Changing an antibody interface against a bacterial YCII-related protein

The target is a bacterial YCII-related domain-containing protein, possibly a single domain of a longer chain. The site is a largely helical surface, mixing methionines with polar side chains, together with a neighboring loop and strand.

Target sequence: MKEYLLLFRNLSGENNYILTPQDMAEDMPAWQSWIGNIAMQGKLISTQPIEYEGKIVSNQGINQCPDKTESNLLVAGYLICKADDLTEVEGWSKNCPILKYPHGSVEIRPIIPFPNN

Starting antibody Fv: VH: EVQLVESGAEVKKPGSSVKVSCKASGDFFRLYLISWVRQAPGQGLEWMGGIVLLWRTANYAQKFQGRVTITADESTSTAYMELSSLRSEDTAVYYCARKLFFIPEGLPDYRGSEVWGQGTTVTVSS VL: QSALTQPASVSGSLGQSVTISCTGSSSDVKYLAYVSWYQQHPGKAPNLMIYDTNRPSGVSNRFSGSKSGNTASLTISGLQAEDEADYYCSSYAGMIVIVFGGGTKLTVL

Computed backbone of the complex, before any changes:
Amino acid sequence: MKEYLLLFRNLSGENNYILTPQDMAEDMPAWQSWIGNIAMQGKLISTQPIEYEGKIVSNQGINQCPDKTESNLLVAGYLICKADDLTEVEGWSKNCPILKYPHGSVEIRPIIPFPNN
Amino acid sequence: EVQLVESGAEVKKPGSSVKVSCKASGDFFRLYLISWVRQAPGQGLEWMGGIVLLWRTANYAQKFQGRVTITADESTSTAYMELSSLRSEDTAVYYCARKLFFIPEGLPDYRGSEVWGQGTTVTVSS
Amino acid sequence: QSALTQPASVSGSLGQSVTISCTGSSSDVKYLAYVSWYQQHPGKAPNLMIYDTNRPSGVSNRFSGSKSGNTASLTISGLQAEDEADYYCSSYAGMIVIVFGGGTKLTVL
């Protein structure tokens, strides 16, 4: 099986306020179920939610991320899985909870394998 | 039958620490939420904290913040709860409980498979 | 007080029905999420009776759970002497934060 990186993106500050425990409780069941389906197939390697705020370090210096003056599509989480092919991962991704948001997306990236001899 | 096996009873002095272990059997250890719940004599159930093993992140009830540490060792399928700065009021039975946190669609009975340990009595006395 | 409010005690006669309520009483649990019900006999670990509104395998169909708004209810029909116990509700109060109600002592008359 080949490994794939999924990047979950959404508009930065979609709520534009501090999330409450109730907001998190309302969103978690869909994520628990979706991640659970991948895991029960034995295909889940790792996953984590990711904070929206960060920095970009380049040859030009340290840039803001996010830029508060614009809408930013930021990584809100990741998942690493194994699958037979990209079509299988696409099939799972169509049901990803992030897609209920108008600007939510799943970016699927095949991971380059390292030889194990 | 799935079992959670907790470490044995402990007698501690005020100001010391206690570390209770909870060994889980069964598959999918990292998909579980492991909770620690205590019950003082004649009192109700009190959630202390829990850990989602996949995330390796523990959360604590506000009352215990700063005194409790919850960890897990995936290689031995064992969760731990350590309570520091013990007081006589910490005399209680300490339970671990396990439930599936990441739940596949169409398998709702997995939530009904919640399992509790037998309880560990911790007595704090001088 | 507890973020989940339960009556301190309820009673019912053999063969009758009783209902135990569980109400969210703070901003953190105003809308109940995945309410569970536990039965606890003296000296024993709690036993899961209801998760959300579902009954685990092996639990008698005399036990049922329901939810409306910020109130969940456990109903026990055909009361038997063995139903005399403490009953606790629980709910999520955040991503993985769980809270318990204060407990309800059921007396079977």
């Amino acid at each position: 099986m080949k490994e794939y990186l999924l990047l979950f993106r959404n508009l930065s500050g979609e709520n534009n306020y501090i999330l409450t425990p109730q907001d998190m409780a309302e969103d978690m069941p869909a994520w628990q179920s979706w991640i659970g389906n991948i895991a029960m197939q034995g295909k889940l390697i790792s996953t984590q939610p990711i904070e929206y705020e960060g920095k970009i370090v380049s040859n030009q210096g340290i840039n803001q991320c996010p830029d508060k003056t614009e809408s930013n599509l930021l990584v809100a989480g990741y998942l690493i899985c194994k699958a037979d092919d990209l079509t299988e991962v696409e099939g799972w991704s169509k049901n990803c909870p992030i897609l209920k948001y108008p600007h939510g997306s799943v970016e699927i990236r095949p991971i380059i394998p390292f030889p194990n001899n | 039958e799935v079992q959670l096996v907790e470490s044995g009873a402990e007698v501690k002095k005020p100001g010391s620490s206690v570390k209770v272990s909870c060994k889980a059997s069964g598959d999918f250890f990292r998909l579980y939420l492991i909770s620690w719940v205590r019950q003082a004599p004649g009192q109700g159930l009190e959630w202390m904290g829990g850990i989602v093993l996949l995330w390796r992140t523990a959360n604590y009830a506000q009352k215990f913040q700063g005194r409790v540490t919850i960890t897990a060792d995936e290689s031995t399928s064992t969760a731990y709860m350590e309570l520091s700065s013990l007081r006589s009021e910490d005399t209680a039975v300490y339970y671990c409980a396990r439930k599936l946190f990441f739940i596949p669609e169409g398998l709702p009975d997995y939530r009904g498979s919640e399992v509790w340990g037998q309880g560990t009595t911790v007595t704090v006395s001088s | 007080q507890s973020a989940l409010t339960q009556p301190a005690s309820v009673s019912g006669s053999l063969g009758q029905s009783v209902t135990i309520s569980c109400t969210g009483s703070s901003s953190d649990v105003k809308y109940l999420a995945y309410v569970s019900w536990y039965q606890q006999h003296p000296g024993k670990a709690p036993n899961l009776m209801i998760y959300d509104t579902n009954r685990p395998s092996g639990v008698s169909n005399r036990f049922s759970g329901s939810k409306s708004g910020n109130t969940a209810s456990l109903t026990i029909s055909g009361l038997q002497a063995e139903d005399e116990a403490d009953y606790y509700c629980s709910s999520y109060a955040g991503m993985i934060v769980i809270v318990f109600g204060g407990g309800t002592k059921l007396t079977v008359l």

Residues are numbered sequentially along each chain, not by an antibody scheme. All structures and binding outcomes here are computed, and none has been measured.

At the start, the heavy-chain CDR3 lies along the target from Met28 to Met40, while the other two heavy-chain loops reach target Leu44 through Pro49. The light chain covers target Gln22 through Pro29.

The first design changes heavy-chain isoleucine 103 to valine in CDR3. The isoleucine hydrogen-bonds through its backbone to target Ser33 and to the backbone of target Gln32. The design is predicted to bind better and becomes the running best. Valine keeps only the Gln32 bond, and some packing on target Met28 and Asn37 disappears elsewhere, so the contacts do not explain the gain.

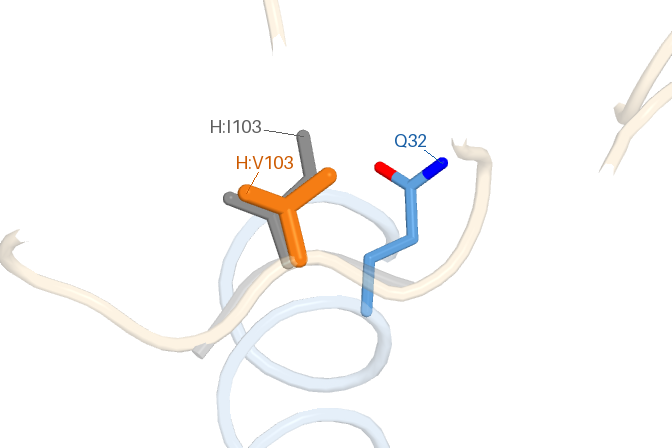
Heavy-chain isoleucine 103 (gray) to valine (orange), with target Gln32 in blue. Each close-up shows one of several predicted models, with close polar atoms joined by dashes; the text counts only contacts that most of the models share.

The next design changes heavy-chain phenylalanine 101 to tyrosine. This CDR3 ring rests against target Met28 and Gln32, and its backbone bonds to Gln32. Predicted binding is essentially unchanged, so the running best stays. Tyrosine makes the same contacts, and light-chain Ala33 now meets target Ala25. The ring probably does the work, with the hydroxyl simply tolerated.

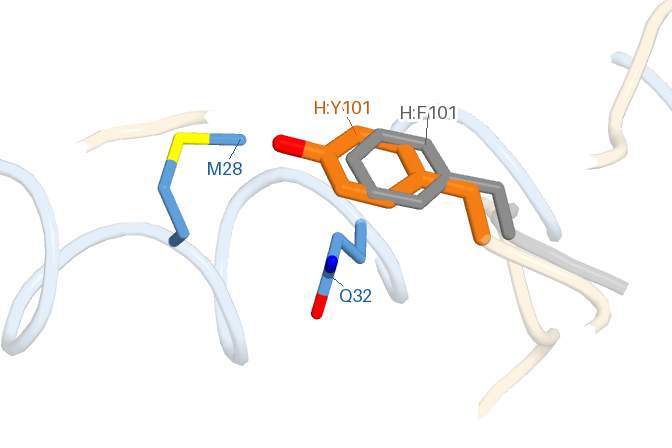
Heavy-chain phenylalanine 101 to tyrosine, with target Met28 and Gln32.

Two changes come together: heavy-chain tryptophan 55 to leucine in CDR2 and light-chain tyrosine 31 to asparagine in CDR1. The tryptophan lies against target Gln48 and Pro49 and hydrogen-bonds to Gln48 and the Thr47 backbone, while the tyrosine only grazes target Gln22. The pair is computed to be unfavorable and is dropped. Leucine contacts target Thr47 and keeps the backbone bond to Gln48, but loses the Thr47 bond and the ring's packing. Asparagine bonds to target Gln22 and Glu26. Losing the broad, hydrogen-bonding indole is a plausible cost, though this design cannot separate the changes.

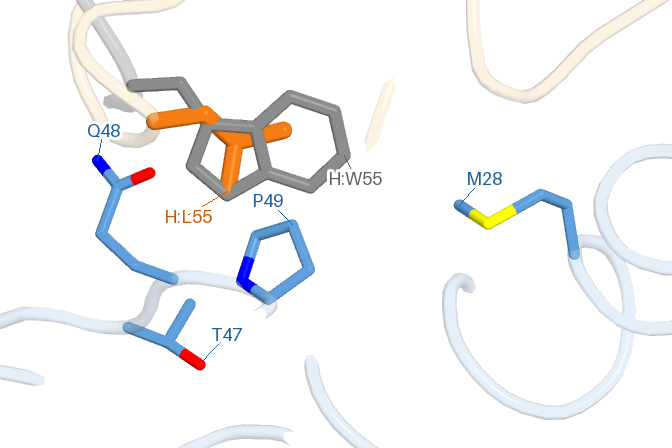
Heavy-chain tryptophan 55 to leucine, with target Met28, Thr47, Gln48 and Pro49.

Heavy-chain phenylalanine 101 to tyrosine returns alongside light-chain alanine 33 to isoleucine in CDR1. The phenylalanine sits on target Met28 and Gln32, and the alanine has no consistent contact. Predicted binding is improved, and both changes enter the running best. Tyrosine preserves the ring's contacts, while isoleucine reaches target Ala25 and Glu26. Since tyrosine alone makes little difference, the gain likely comes from isoleucine covering helical surface that a methyl group struggles to reach.

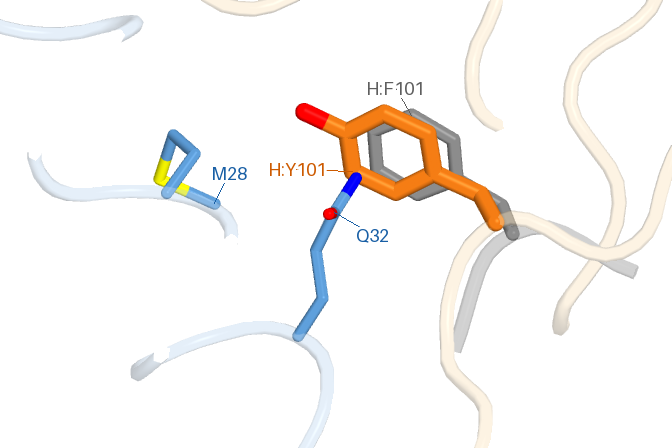
Heavy-chain phenylalanine 101 to tyrosine, beside target Met28 and Gln32.

In heavy-chain CDR1, the next change is arginine 30 to phenylalanine. The arginine hydrogen-bonds to the backbone of target Ile45. This design is predicted to bind much worse and is set aside. The ring only brushes target Ala39, and heavy-chain Leu31 loses its packing there. Phenylalanine has no side-chain donor to offer the strand's backbone, which probably accounts for much of the loss.

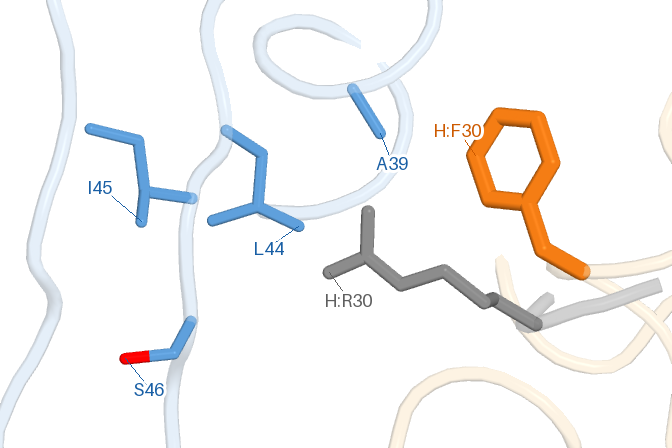
Heavy-chain arginine 30 to phenylalanine, with target Ala39, Leu44, Ile45 and Ser46.

Light-chain tyrosine 92 to asparagine alters a CDR3 residue in faint contact with target Gln22 and Ala25. Predicted binding is reduced, and tyrosine stays. Asparagine finds no stable partner, light-chain Tyr31 loses its bond to target Gln22, and light-chain Ile33 comes off target Glu26. The ring may therefore help hold the neighboring CDR1 in place.

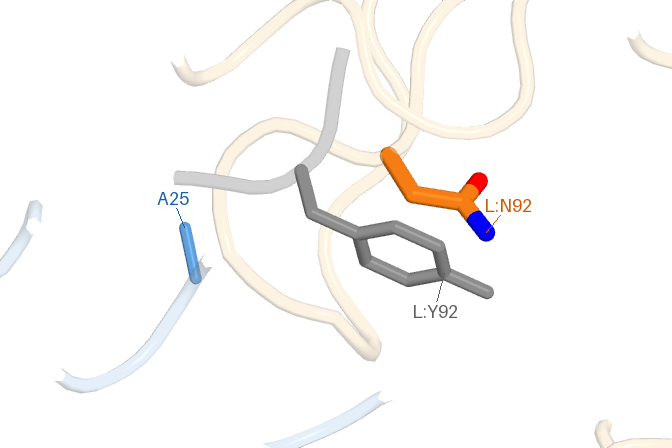
Light-chain tyrosine 92 to asparagine, with target Ala25.

Heavy-chain arginine 30 to histidine revisits the residue bonded to the target Ile45 backbone. The change is computed to be strongly unfavorable and is not kept. Histidine makes no lasting contact with the target. It can donate a hydrogen bond but is shorter and mostly uncharged, so both replacements suggest that this position needs arginine's reach as well as its donor groups.

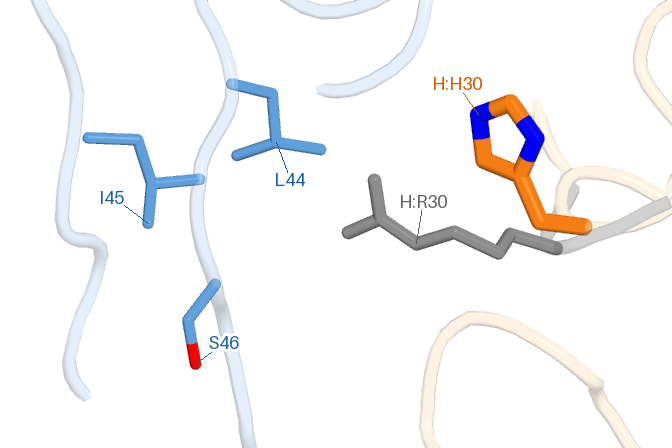
Heavy-chain arginine 30 to histidine, with target Leu44, Ile45 and Ser46.

Another design changes light-chain glycine 94 to isoleucine, where CDR3 skims target Pro21 and Ala25. It is predicted to bind worse, leaving the running best as it is. Isoleucine gains no steady contact, heavy-chain Trp55 and Tyr101 both leave target Met28, and light-chain Tyr31 loses its bond to target Gln22. A branched side chain may crowd the interface or disturb a loop shape that glycine permits.

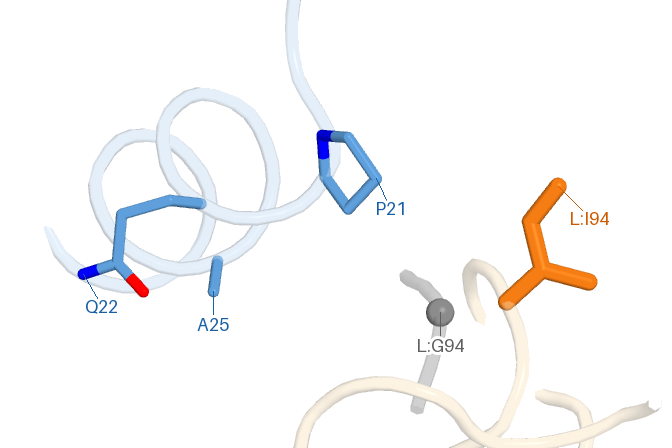
Light-chain glycine 94 to isoleucine, with target Pro21, Gln22 and Ala25.

Light-chain tyrosine 31 to asparagine now comes alone. In the running best, the tyrosine leans on target Glu26 and bonds through its backbone to target Gln22. The change is computed to be favorable and is carried forward. Asparagine keeps the backbone bond and adds a hydrogen bond to Glu26, although heavy-chain Trp55 loses some contact. A short amide seems to suit this carboxylate better than a ring does. The result also points to heavy-chain tryptophan 55 to leucine as the liability in the earlier pair, though the backgrounds differ.

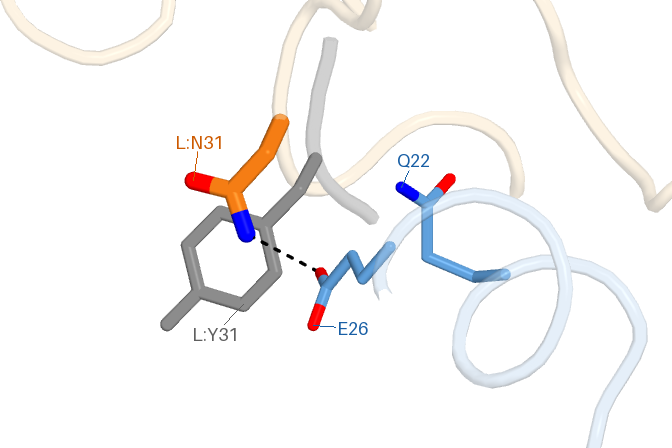
Light-chain tyrosine 31 to asparagine, with target Gln22 and Glu26.

Heavy-chain phenylalanine 102 to leucine replaces a CDR3 ring nestled against target Gln32 and Ile35. Predicted binding is sharply reduced, so phenylalanine remains. Leucine touches the same residues, while elsewhere some contacts form and light-chain Lys30 loses its bond to target Gln22. These shifts do not explain so large a drop, but leucine may fill the space less completely.

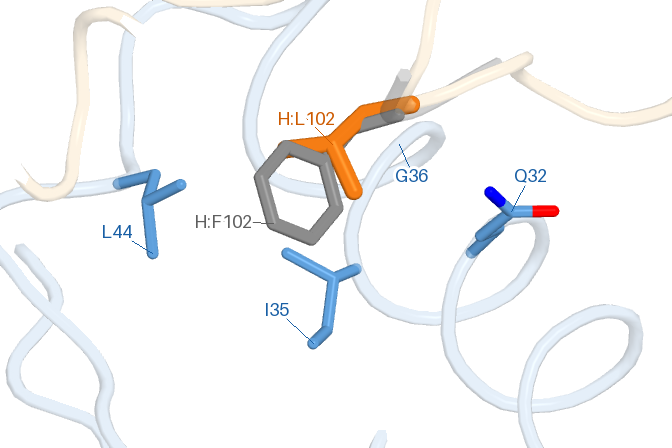
Heavy-chain phenylalanine 102 to leucine, with target Gln32, Ile35, Gly36 and Leu44.

The next design combines heavy-chain leucine 31 to isoleucine with heavy-chain tyrosine 101 to aspartate. The CDR1 leucine contacts target Ala39, and the tyrosine covers target Met28 and Gln32. The combination is predicted to bind far worse and is discarded. The complex cannot be modelled reliably, so there are no new contacts to read. Putting a charge beside the target's methionine could be costly, but either change may contribute.

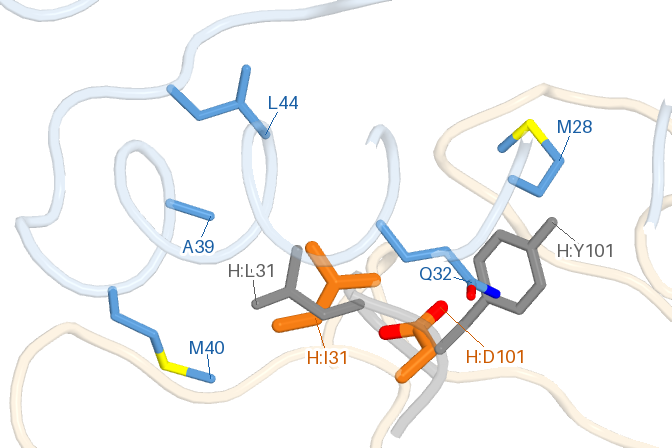
Heavy-chain leucine 31 to isoleucine and tyrosine 101 to aspartate, laid onto the earlier design's pose, with target Met28, Gln32, Ala39, Met40 and Leu44.

Heavy-chain leucine 54 to isoleucine is paired with heavy-chain tyrosine 101 to asparagine. The CDR2 leucine lightly touches target Leu44, Thr47 and Gln48, and the tyrosine again lies over target Met28 and Gln32. Predicted binding is greatly reduced, and neither change is kept. Isoleucine settles against target Ile35 and Leu44. Asparagine still touches Gln32 but loses the backbone bond to it and the Met28 packing. Both designs that remove this ring fare badly, which suggests that it matters, although neither isolates it.

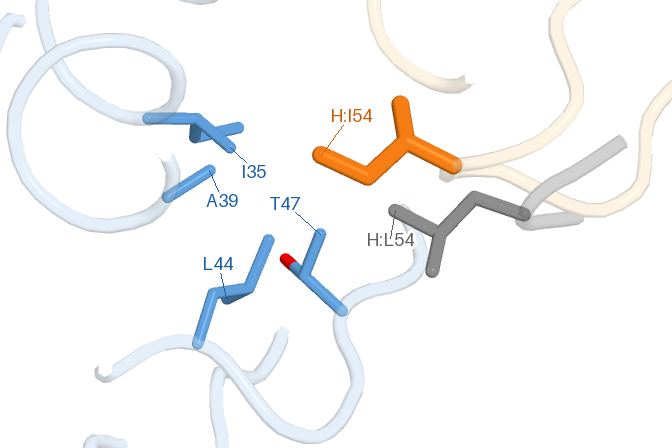
Heavy-chain leucine 54 to isoleucine, with target Ile35, Ala39, Leu44 and Thr47.

Heavy-chain leucine 54 to asparagine changes that same loose contact with target Leu44, Thr47 and Gln48. It is computed to be unfavorable, and leucine stays. Asparagine gains a hydrogen bond to the Thr47 backbone, but heavy-chain Phe102 loses its packing on target Gln32. The new bond may not repay the cost of taking an amide out of water into a partly hydrophobic patch.

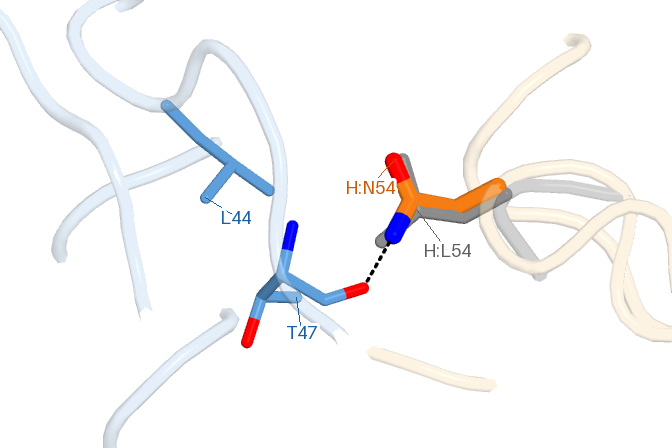
Heavy-chain leucine 54 to asparagine, with target Leu44 and Thr47.

Heavy-chain phenylalanine 28 to leucine comes with light-chain valine 29 to isoleucine, each in its chain's CDR1. The phenylalanine rests on target Met40, and the valine just reaches target Gln22. Predicted binding is about the same, and the running best is retained. Both replacements keep the old contacts, suggesting that these positions tolerate similar hydrophobic side chains.

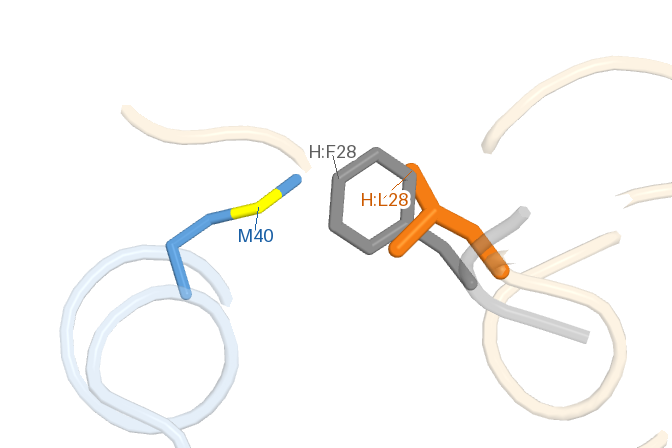
Heavy-chain phenylalanine 28 to leucine, with target Met40.

The overall best carries heavy-chain phenylalanine 101 to tyrosine and isoleucine 103 to valine, with light-chain tyrosine 31 to asparagine and alanine 33 to isoleucine. It is predicted to bind far better than the start, with moderate confidence in the modelled interface.

Final sequence: VH: EVQLVESGAEVKKPGSSVKVSCKASGDFFRLYLISWVRQAPGQGLEWMGGIVLLWRTANYAQKFQGRVTITADESTSTAYMELSSLRSEDTAVYYCARKLYFVPEGLPDYRGSEVWGQGTTVTVSS VL: QSALTQPASVSGSLGQSVTISCTGSSSDVKNLIYVSWYQQHPGKAPNLMIYDTNRPSGVSNRFSGSKSGNTASLTISGLQAEDEADYYCSSYAGMIVIVFGGGTKLTVL

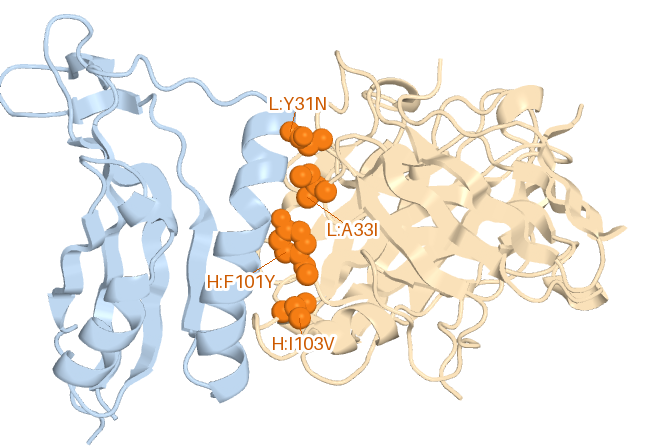
The final complex, with the target pale blue, the binder pale orange and the side chains that differ from the start as orange spheres.

Against this target, the predictions favor aromatic rings at heavy-chain 101 and 102 over target Met28, Gln32 and Ile35, followed by valine at heavy-chain 103 with its backbone bonded to Gln32. Along the target's strand, they favor large side chains that donate hydrogen bonds to its backbone, namely heavy-chain Arg30 and probably Trp55. Around target Ala25 and Glu26, they favor a small amide at light-chain 31 and a branched hydrophobic residue at light-chain 33.

They disfavor replacing heavy-chain Arg30 with a shorter ring, giving up the ring at heavy-chain 102 and probably 101, and putting asparagine at heavy-chain 54. Light-chain Tyr92 and Gly94 also look worth keeping, since the replacements tried reduce predicted binding even though both residues hardly meet the target.